User: The target is a glutaredoxin domain-containing protein from unclassified Autographiviridae.

Target sequence: MSFIVLSSSNCKWCQKAIKLLEDEGLDFQVRSVSDKPWLKTLMAQANLTTVPQVFRPDGQLVGGYEALQVYLGRH

Starting nanobody, numbered sequentially along the chain: QVQLQESGGGLVQAGGSLRLSCAASGSLSGNSAMGWYRQAPGKLRELVAAITAGGDTSYADSVKGRFTISRDNAKNTVYLQMNSLKAEDTAVYYCNAFIIPNGRLREYWGQGTQVTVSS

Computed backbone of the complex, before any changes:
Amino acid sequence: MSFIVLSSSNCKWCQKAIKLLEDEGLDFQVRSVSDKPWLKTLMAQANLTTVPQVFRPDGQLVGGYEALQVYLGRH
Amino acid sequence: QVQLQESGGGLVQAGGSLRLSCAASGSLSGNSAMGWYRQAPGKLRELVAAITAGGDTSYADSVKGRFTISRDNAKNTVYLQMNSLKAEDTAVYYCNAFIIPNGRLREYWGQGTQVTVSS
Repeated sequence: MSFIVLSSSNCKWCQKAIKLLEDEGLDFQVRSVSDKPWLKTLMAQANLTTVPQVFRPDGQLVGGYEALQVYLGRH
Repeated sequence: QVQLQESGGGLVQAGGSLRLSCAASGSLSGNSAMGWYRQAPGKLRELVAAITAGGDTSYADSVKGRFTISRDNAKNTVYLQMNSLKAEDTAVYYCNAFIIPNGRLREYWGQGTQVTVSS
């Protein structure tokens, strides 16, 4: 099971979140709203209005880049 | 916990039609999208079409005007009507469901169904 990063084109904080996962050796997949309009709709309905949004392998929301840093420091 | 069951794949002549179905084994939330991806040998998996519970559709440029996605929310089932099929449509077609219920993300994939378009 992998982390999932919801991202968009030209998103600096998305790139930082991805690099953090890479540096920790964690598996992840990226889903970009830039090429998946339906994803933006789902995010809005879930009150997720910014990128990045990082989800744990079990599906639980971690949050953005700063939240991911805190999460990985606790684990 | 949700399983996706695909049906309707097979061999078809170029110019012909085929209809794929994919049923989810459990209820999907209203905050969900279902759709189809395909992967031809030696190529990356690509989005073909997606539809949200609210009926918003998205199509790959290569299939616009030929393929139609539809959804029956009561049956948790998505359909792909494929008309005017071409050899380049030959691929394994995968059903996908993507949901974010209560802040929890779930993504489900079917096992895939082969579509082969012959001339």

Reply: All structures and outcomes here are computed predictions rather than measurements.

User: With the starting nanobody as the template, what is the expected binding outcome of S32→I?

Reply: Probably diminished binding. This CDR1 position only grazes target L42 with either side chain. Binder T52 loses contact with L42 while binder F98 gains it, so the bulkier residue may shift the fit.

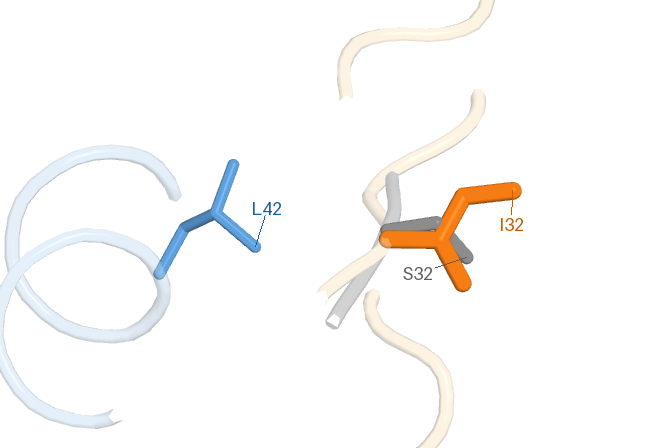
S32→I beside target L42, with the old side chain gray, the new one orange and target residues blue. Dashes in these pictures mark polar contacts in a single prediction; the description keeps to bonds found in a majority of the models.

User: True or false: F98→N would favor binding.

Reply: False; it is predicted to disfavor binding strongly. In CDR3, F98 lies against target R31, W38 and L39. Asparagine hydrogen-bonds to R31 and still meets W38 but loses L39, while binder N31 and A33 lose target L42. One polar bond seems a poor substitute for the ring.

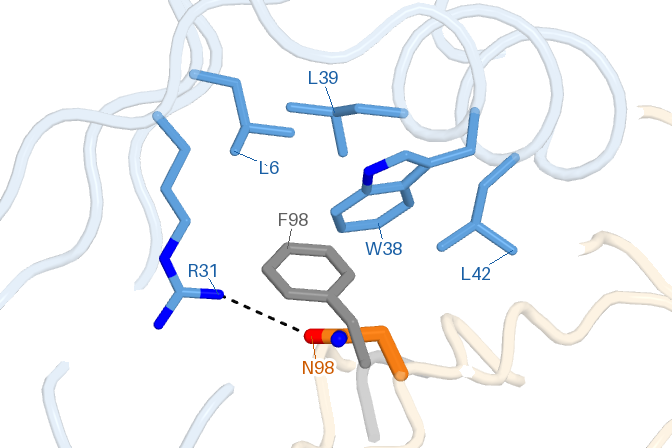
F98→N with target R31, W38 and L39.

User: Could N31→G/S32→P give the binder a tighter hold?

Reply: No, the modelled hold is looser. Binder N31 hydrogen-bonds to the backbone of target L42 and rests against L42 and Q45. Glycine merely brushes them, and P32 makes no stable contact. The lost bond may matter, but either edit could be responsible.

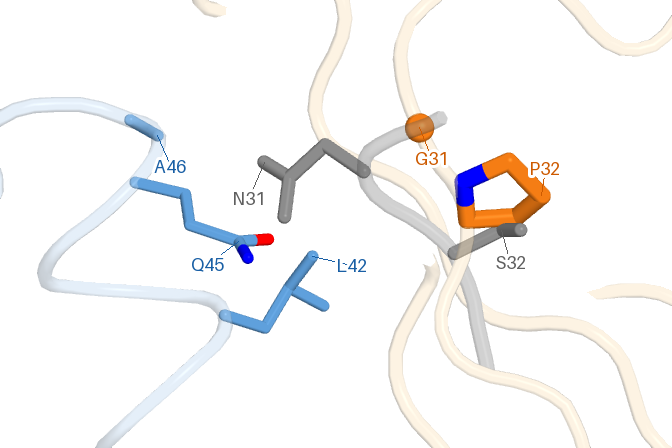
N31→G/S32→P near target L42, Q45 and A46.

User: Characterise the effect of I100→V.

Reply: Unfavorable: predicted binding suffers. I100 in CDR3 touches L42 and A46 on a target helix. Valine, one carbon smaller, keeps only L42, suggesting that this greasy patch needs the extra reach.

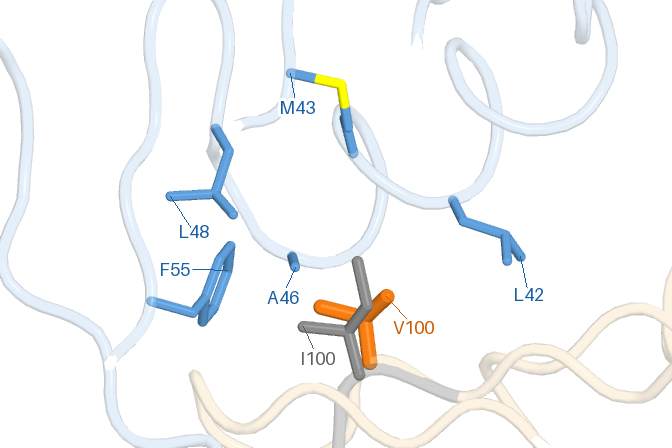
I100→V with target L42, M43 and A46.

User: Would D56→T disrupt binding?

Reply: No, predicted binding looks undisturbed. Both short side chains at this CDR2 position just skim target T41, so little is gained or lost. The template keeps D56.

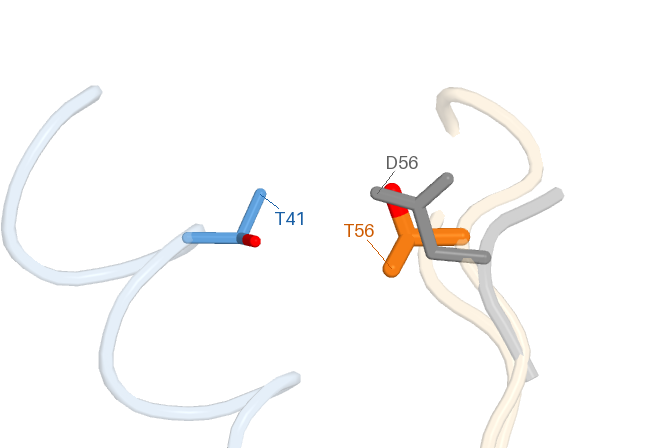
D56→T beside target T41.

User: What is the expected outcome of N31→P/L105→F?

Reply: Probably much diminished binding. Proline touches target L42, Q45 and A46 but cannot donate the hydrogen bond to L42. In CDR3, F105 retains leucine's contacts with target I4 and F55 and its backbone bond to G59. The missing bond, a stiffer CDR1 or the larger ring could each contribute.

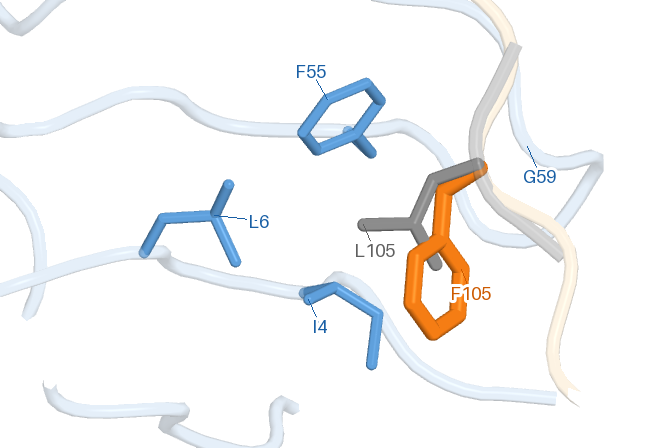
L105→F with target I4, F55 and G59.

User: True or false: A33→S/R104→N would favor binding.

Reply: False; the pair is predicted to weaken it greatly. In CDR1, serine keeps alanine's contacts with target W38 and L42 but brings a hydroxyl to a nonpolar surface. In CDR3, R104 hydrogen-bonds to the backbone of target D58 and lies along G59 and Q60, whereas asparagine retains only Q60. Binder N31 also loses target L42. Neither edit can be singled out.

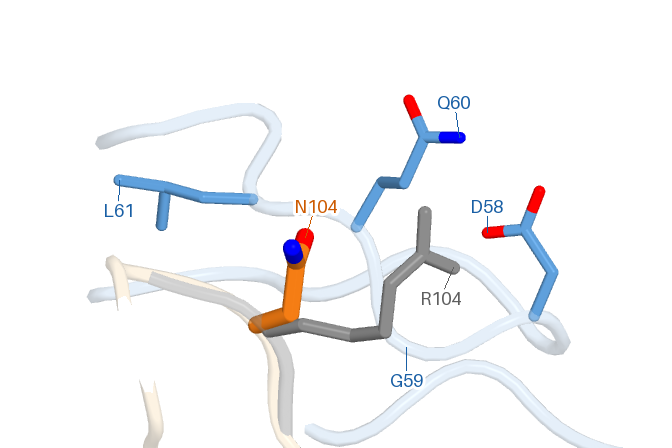
R104→N with target D58, G59 and Q60.

User: Could A50→L tighten the hold?

Reply: No, a looser hold is predicted. Both residues at this CDR2 position meet target W38, so leucine adds bulk without a new partner and may crowd the tryptophan.

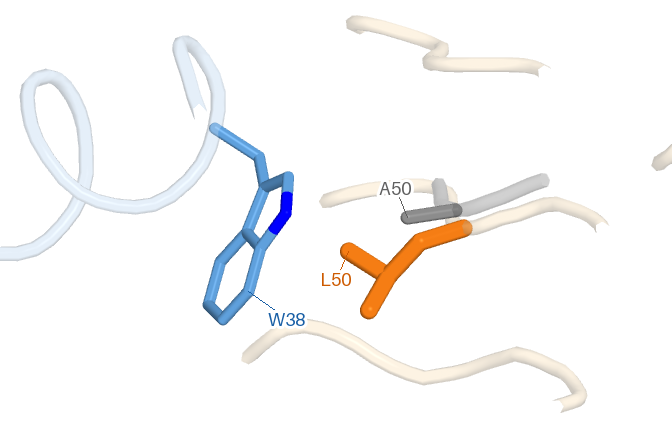
A50→L beside target W38.

User: Characterise the effect of L105→I/E107→H.

Reply: Unfavorable: modelled binding suffers. Isoleucine preserves the contacts with target I4 and F55 and the backbone bond to G59. Histidine gives up the salt bridge from CDR3's E107 to target R31, only grazing R31 and I4. That is a plausible cause, though the edits are not separated.

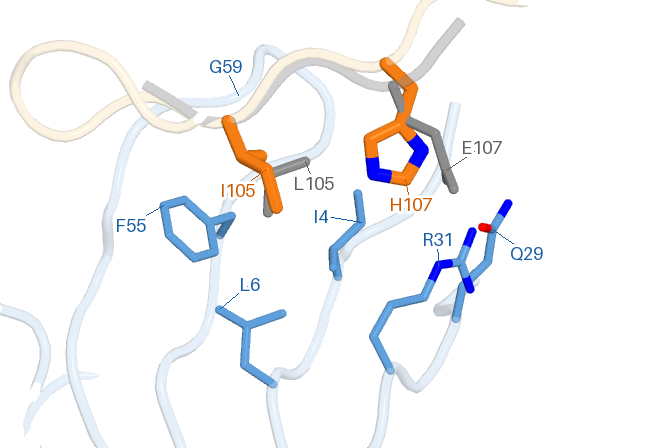
L105→I/E107→H with target I4, R31, F55 and G59.

User: Would I100→K disrupt binding?

Reply: Yes, the predicted disruption is severe. Isoleucine sits against target L42 and A46, but the lysine variant has no reliable placement. A charge probably suits this hydrophobic patch badly.

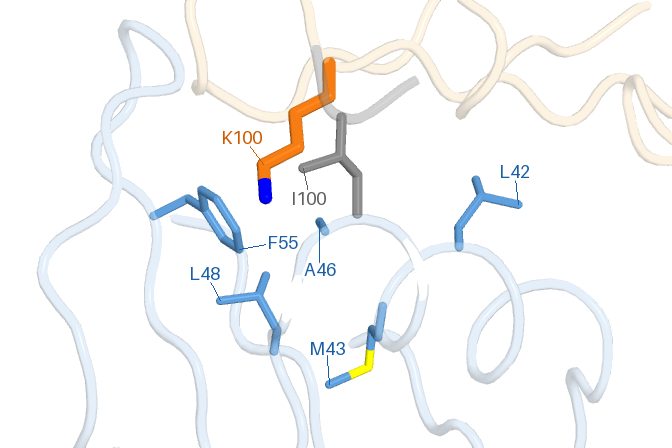
I100→K near target L42 and A46, with the variant laid onto the template's pose.

User: What is the expected outcome of A33→L?

Reply: Probably far weaker binding. Alanine's methyl group nestles against target W38 and L42, where leucine may not fit. The variant's position is too uncertain to assign new contacts.

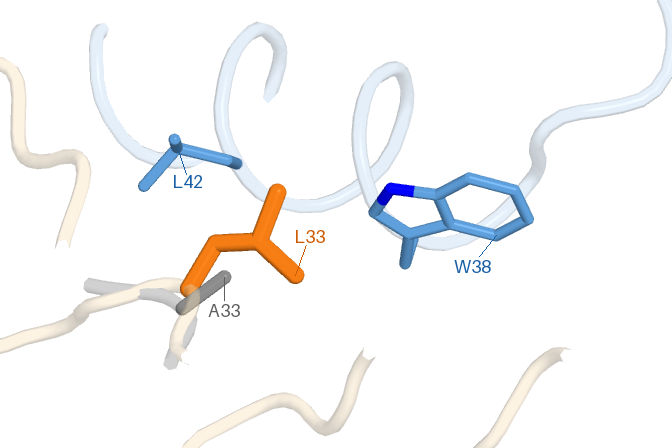
A33→L with target W38 and L42.

User: True or false: N31→F would favor binding.

Reply: False; it is expected to disfavor binding. The ring keeps target Q45 but loses both the contact and the hydrogen bond with L42. All three replacements of binder N31 forfeit that bond, which suggests it is useful.

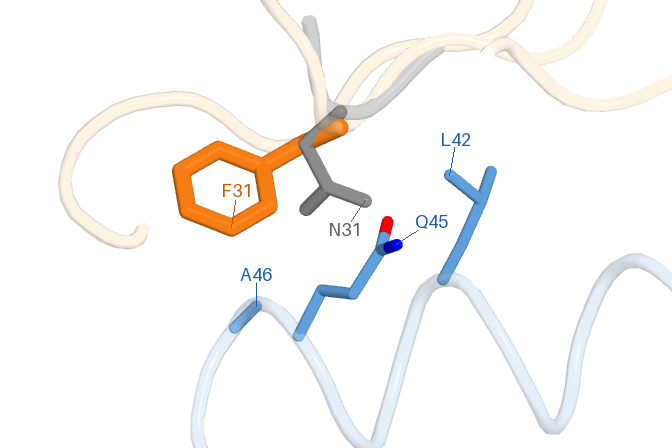
N31→F with target L42 and Q45.

User: Could S32→T give a tighter hold?

Reply: No, the computed hold loosens. Like serine, threonine hardly meets target L42, and binder T52 again loses that residue. Threonine and isoleucine both branch near the backbone, which may disturb CDR1.

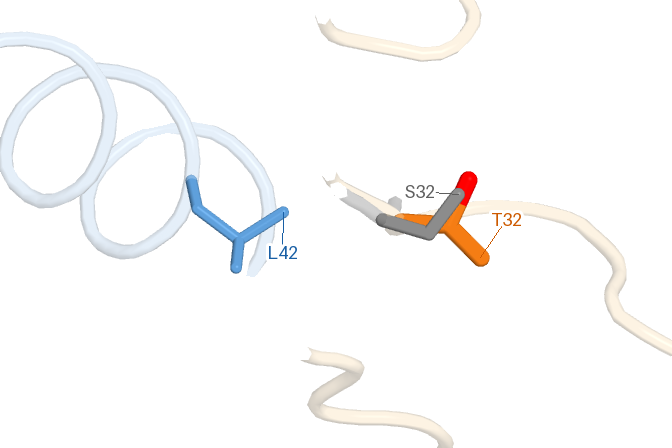
S32→T beside target L42.

User: Characterise the effect of R104→F.

Reply: Favorable: predicted binding improves. Phenylalanine drops the hydrogen bond to target D58 but stays against G59 and Q60. A flat ring may cover this loop better than a flexible, charged chain. This variant becomes the template.

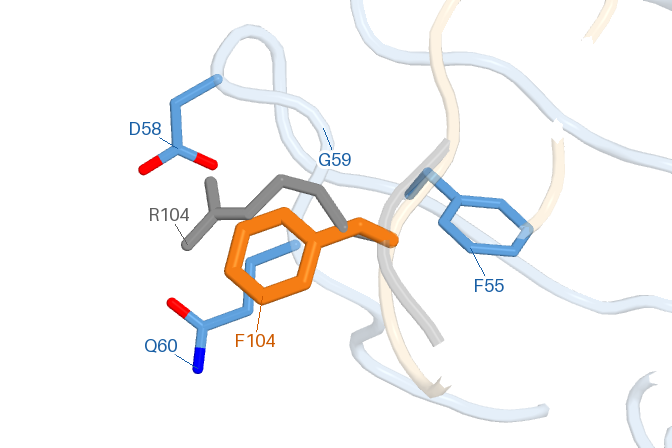
R104→F with target D58, G59 and Q60.

User: Would E107→D disrupt binding?

Reply: Yes, markedly, according to the prediction. The salt bridge with target R31 survives, so the contacts do not explain the drop. The shorter acid may form it with strained geometry.

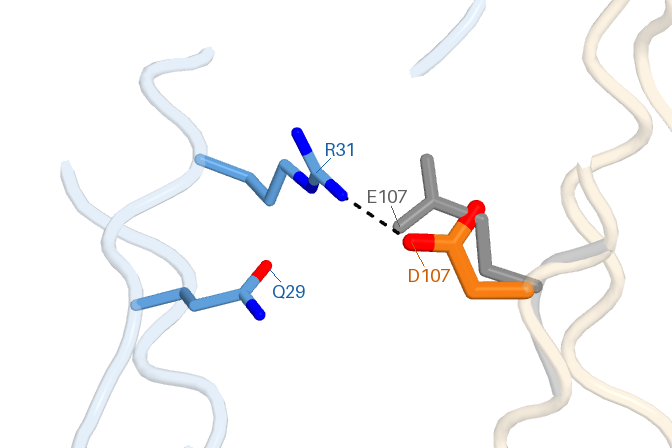
E107→D with target Q29 and R31.

User: What is the expected outcome of F98→H?

Reply: Probably much diminished binding. Histidine keeps target W38 but loses R31 and L39. Binder N31 and A33 lose target L42, as with F98→N, and new contacts elsewhere do not compensate. The site appears to need a large nonpolar ring.

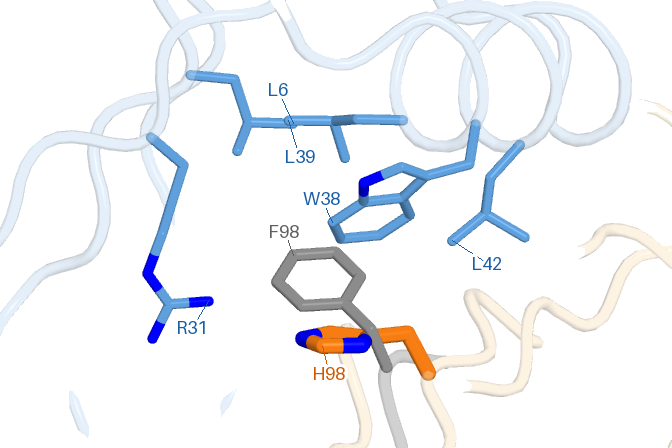
F98→H with target R31, W38 and L39.

User: True or false: D56→E would favor binding.

Reply: True, as modelled. Glutamate hydrogen-bonds to target T41, which aspartate and threonine only skim, so its extra length is the likely benefit. The template now carries R104→F/D56→E.

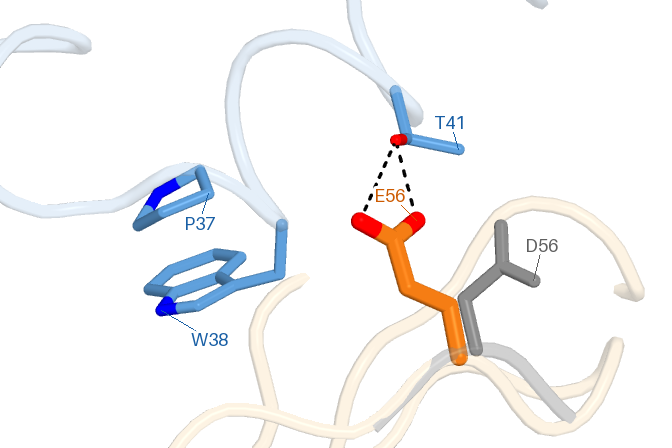
D56→E with target P37, W38 and T41.

User: Could N102→P/R106→A tighten the hold?

Reply: Yes, a tighter hold is predicted. Position 102 has no lasting target contact before or after, and alanine removes a hydrogen bond that R106 makes in this template to the backbone of target D58. Direct contacts do not explain the gain. Proline might steady CDR3, but neither edit can claim the credit alone. Both join the template.

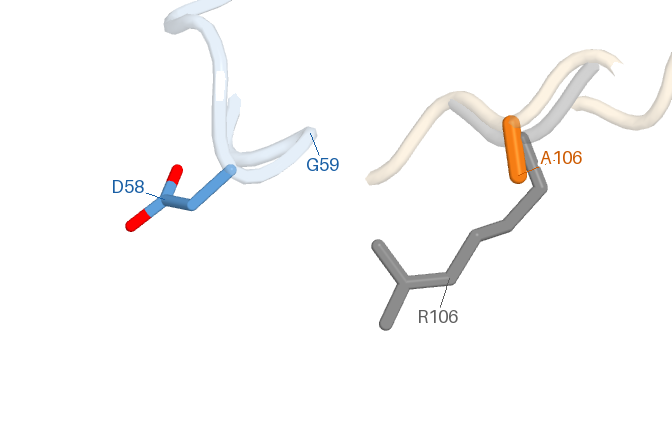
R106→A near target D58 and G59.

User: Characterise the effect of L105→Q.

Reply: Very unfavorable: predicted binding suffers badly. In this template, leucine sits against target I4, L6 and F55 and bonds backbone to backbone with G59. Glutamine holds none of these. Binder P102 moves against target F55 and G59, while binder G103 loses its backbone bond to target L61. A hydrophobic side chain at 105 appears to anchor the loop.

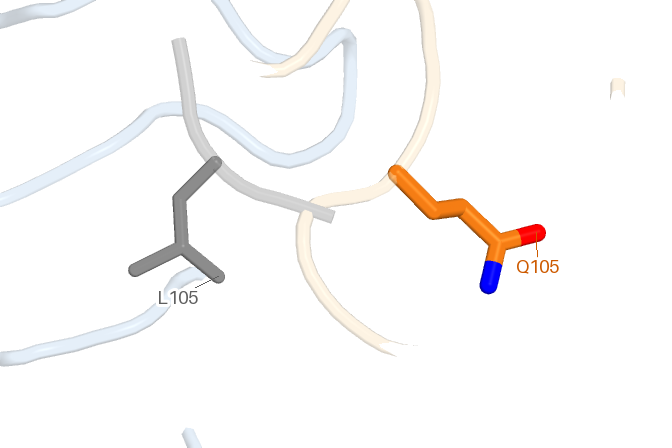
L105→Q, with the template laid onto the variant's pose and no target residue near enough to draw.

User: Which design is best overall?

Reply: The one carrying D56→E/N102→P/R104→F/R106→A. It is predicted to bind far better than the starting nanobody, with a confidently modelled interface.

Its sequence: QVQLQESGGGLVQAGGSLRLSCAASGSLSGNSAMGWYRQAPGKLRELVAAITAGGETSYADSVKGRFTISRDNAKNTVYLQMNSLKAEDTAVYYCNAFIIPPGFLAEYWGQGTQVTVSS

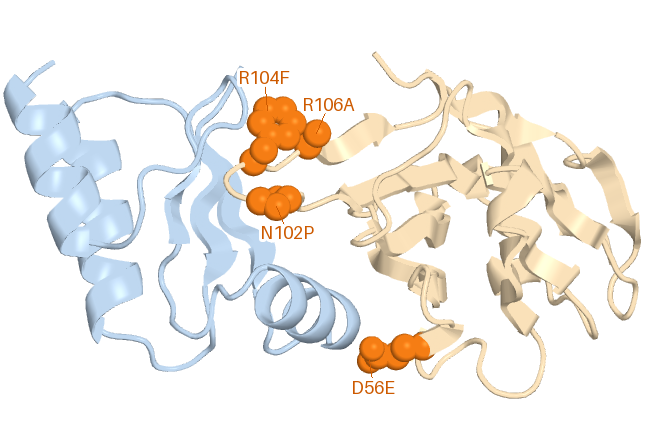
The final complex, with the target pale blue, the binder pale orange and the changed side chains as orange spheres.

User: What does this target want from a binder?

Reply: The predictions favor close-fitting nonpolar side chains at the core: binder F98 against target R31, W38 and L39, binder I100 against target L42, M43 and A46, and binder L105 against target I4, L6 and F55. Small alanines at binder positions 33 and 50 leave room for target W38.

Around that core, they favor polar groups with the right reach: binder N31 to the backbone of target L42, binder E56 to target T41, and binder E107 to target R31. CDR3 follows a target loop, with binder G103 and L105 bonding to the backbone of L61 and G59, and the ring of binder F104 resting on G59. Binder P102 and A106 are favored as a pair, and hydrogen bonds to target D58 appear dispensable.

On the binder, the predictions argue against polar or charged residues at 98, 100 and 105, extra bulk at 32, 33 and 50, shorter side chains at 100 and 107, and losing the hydrogen bond at 31.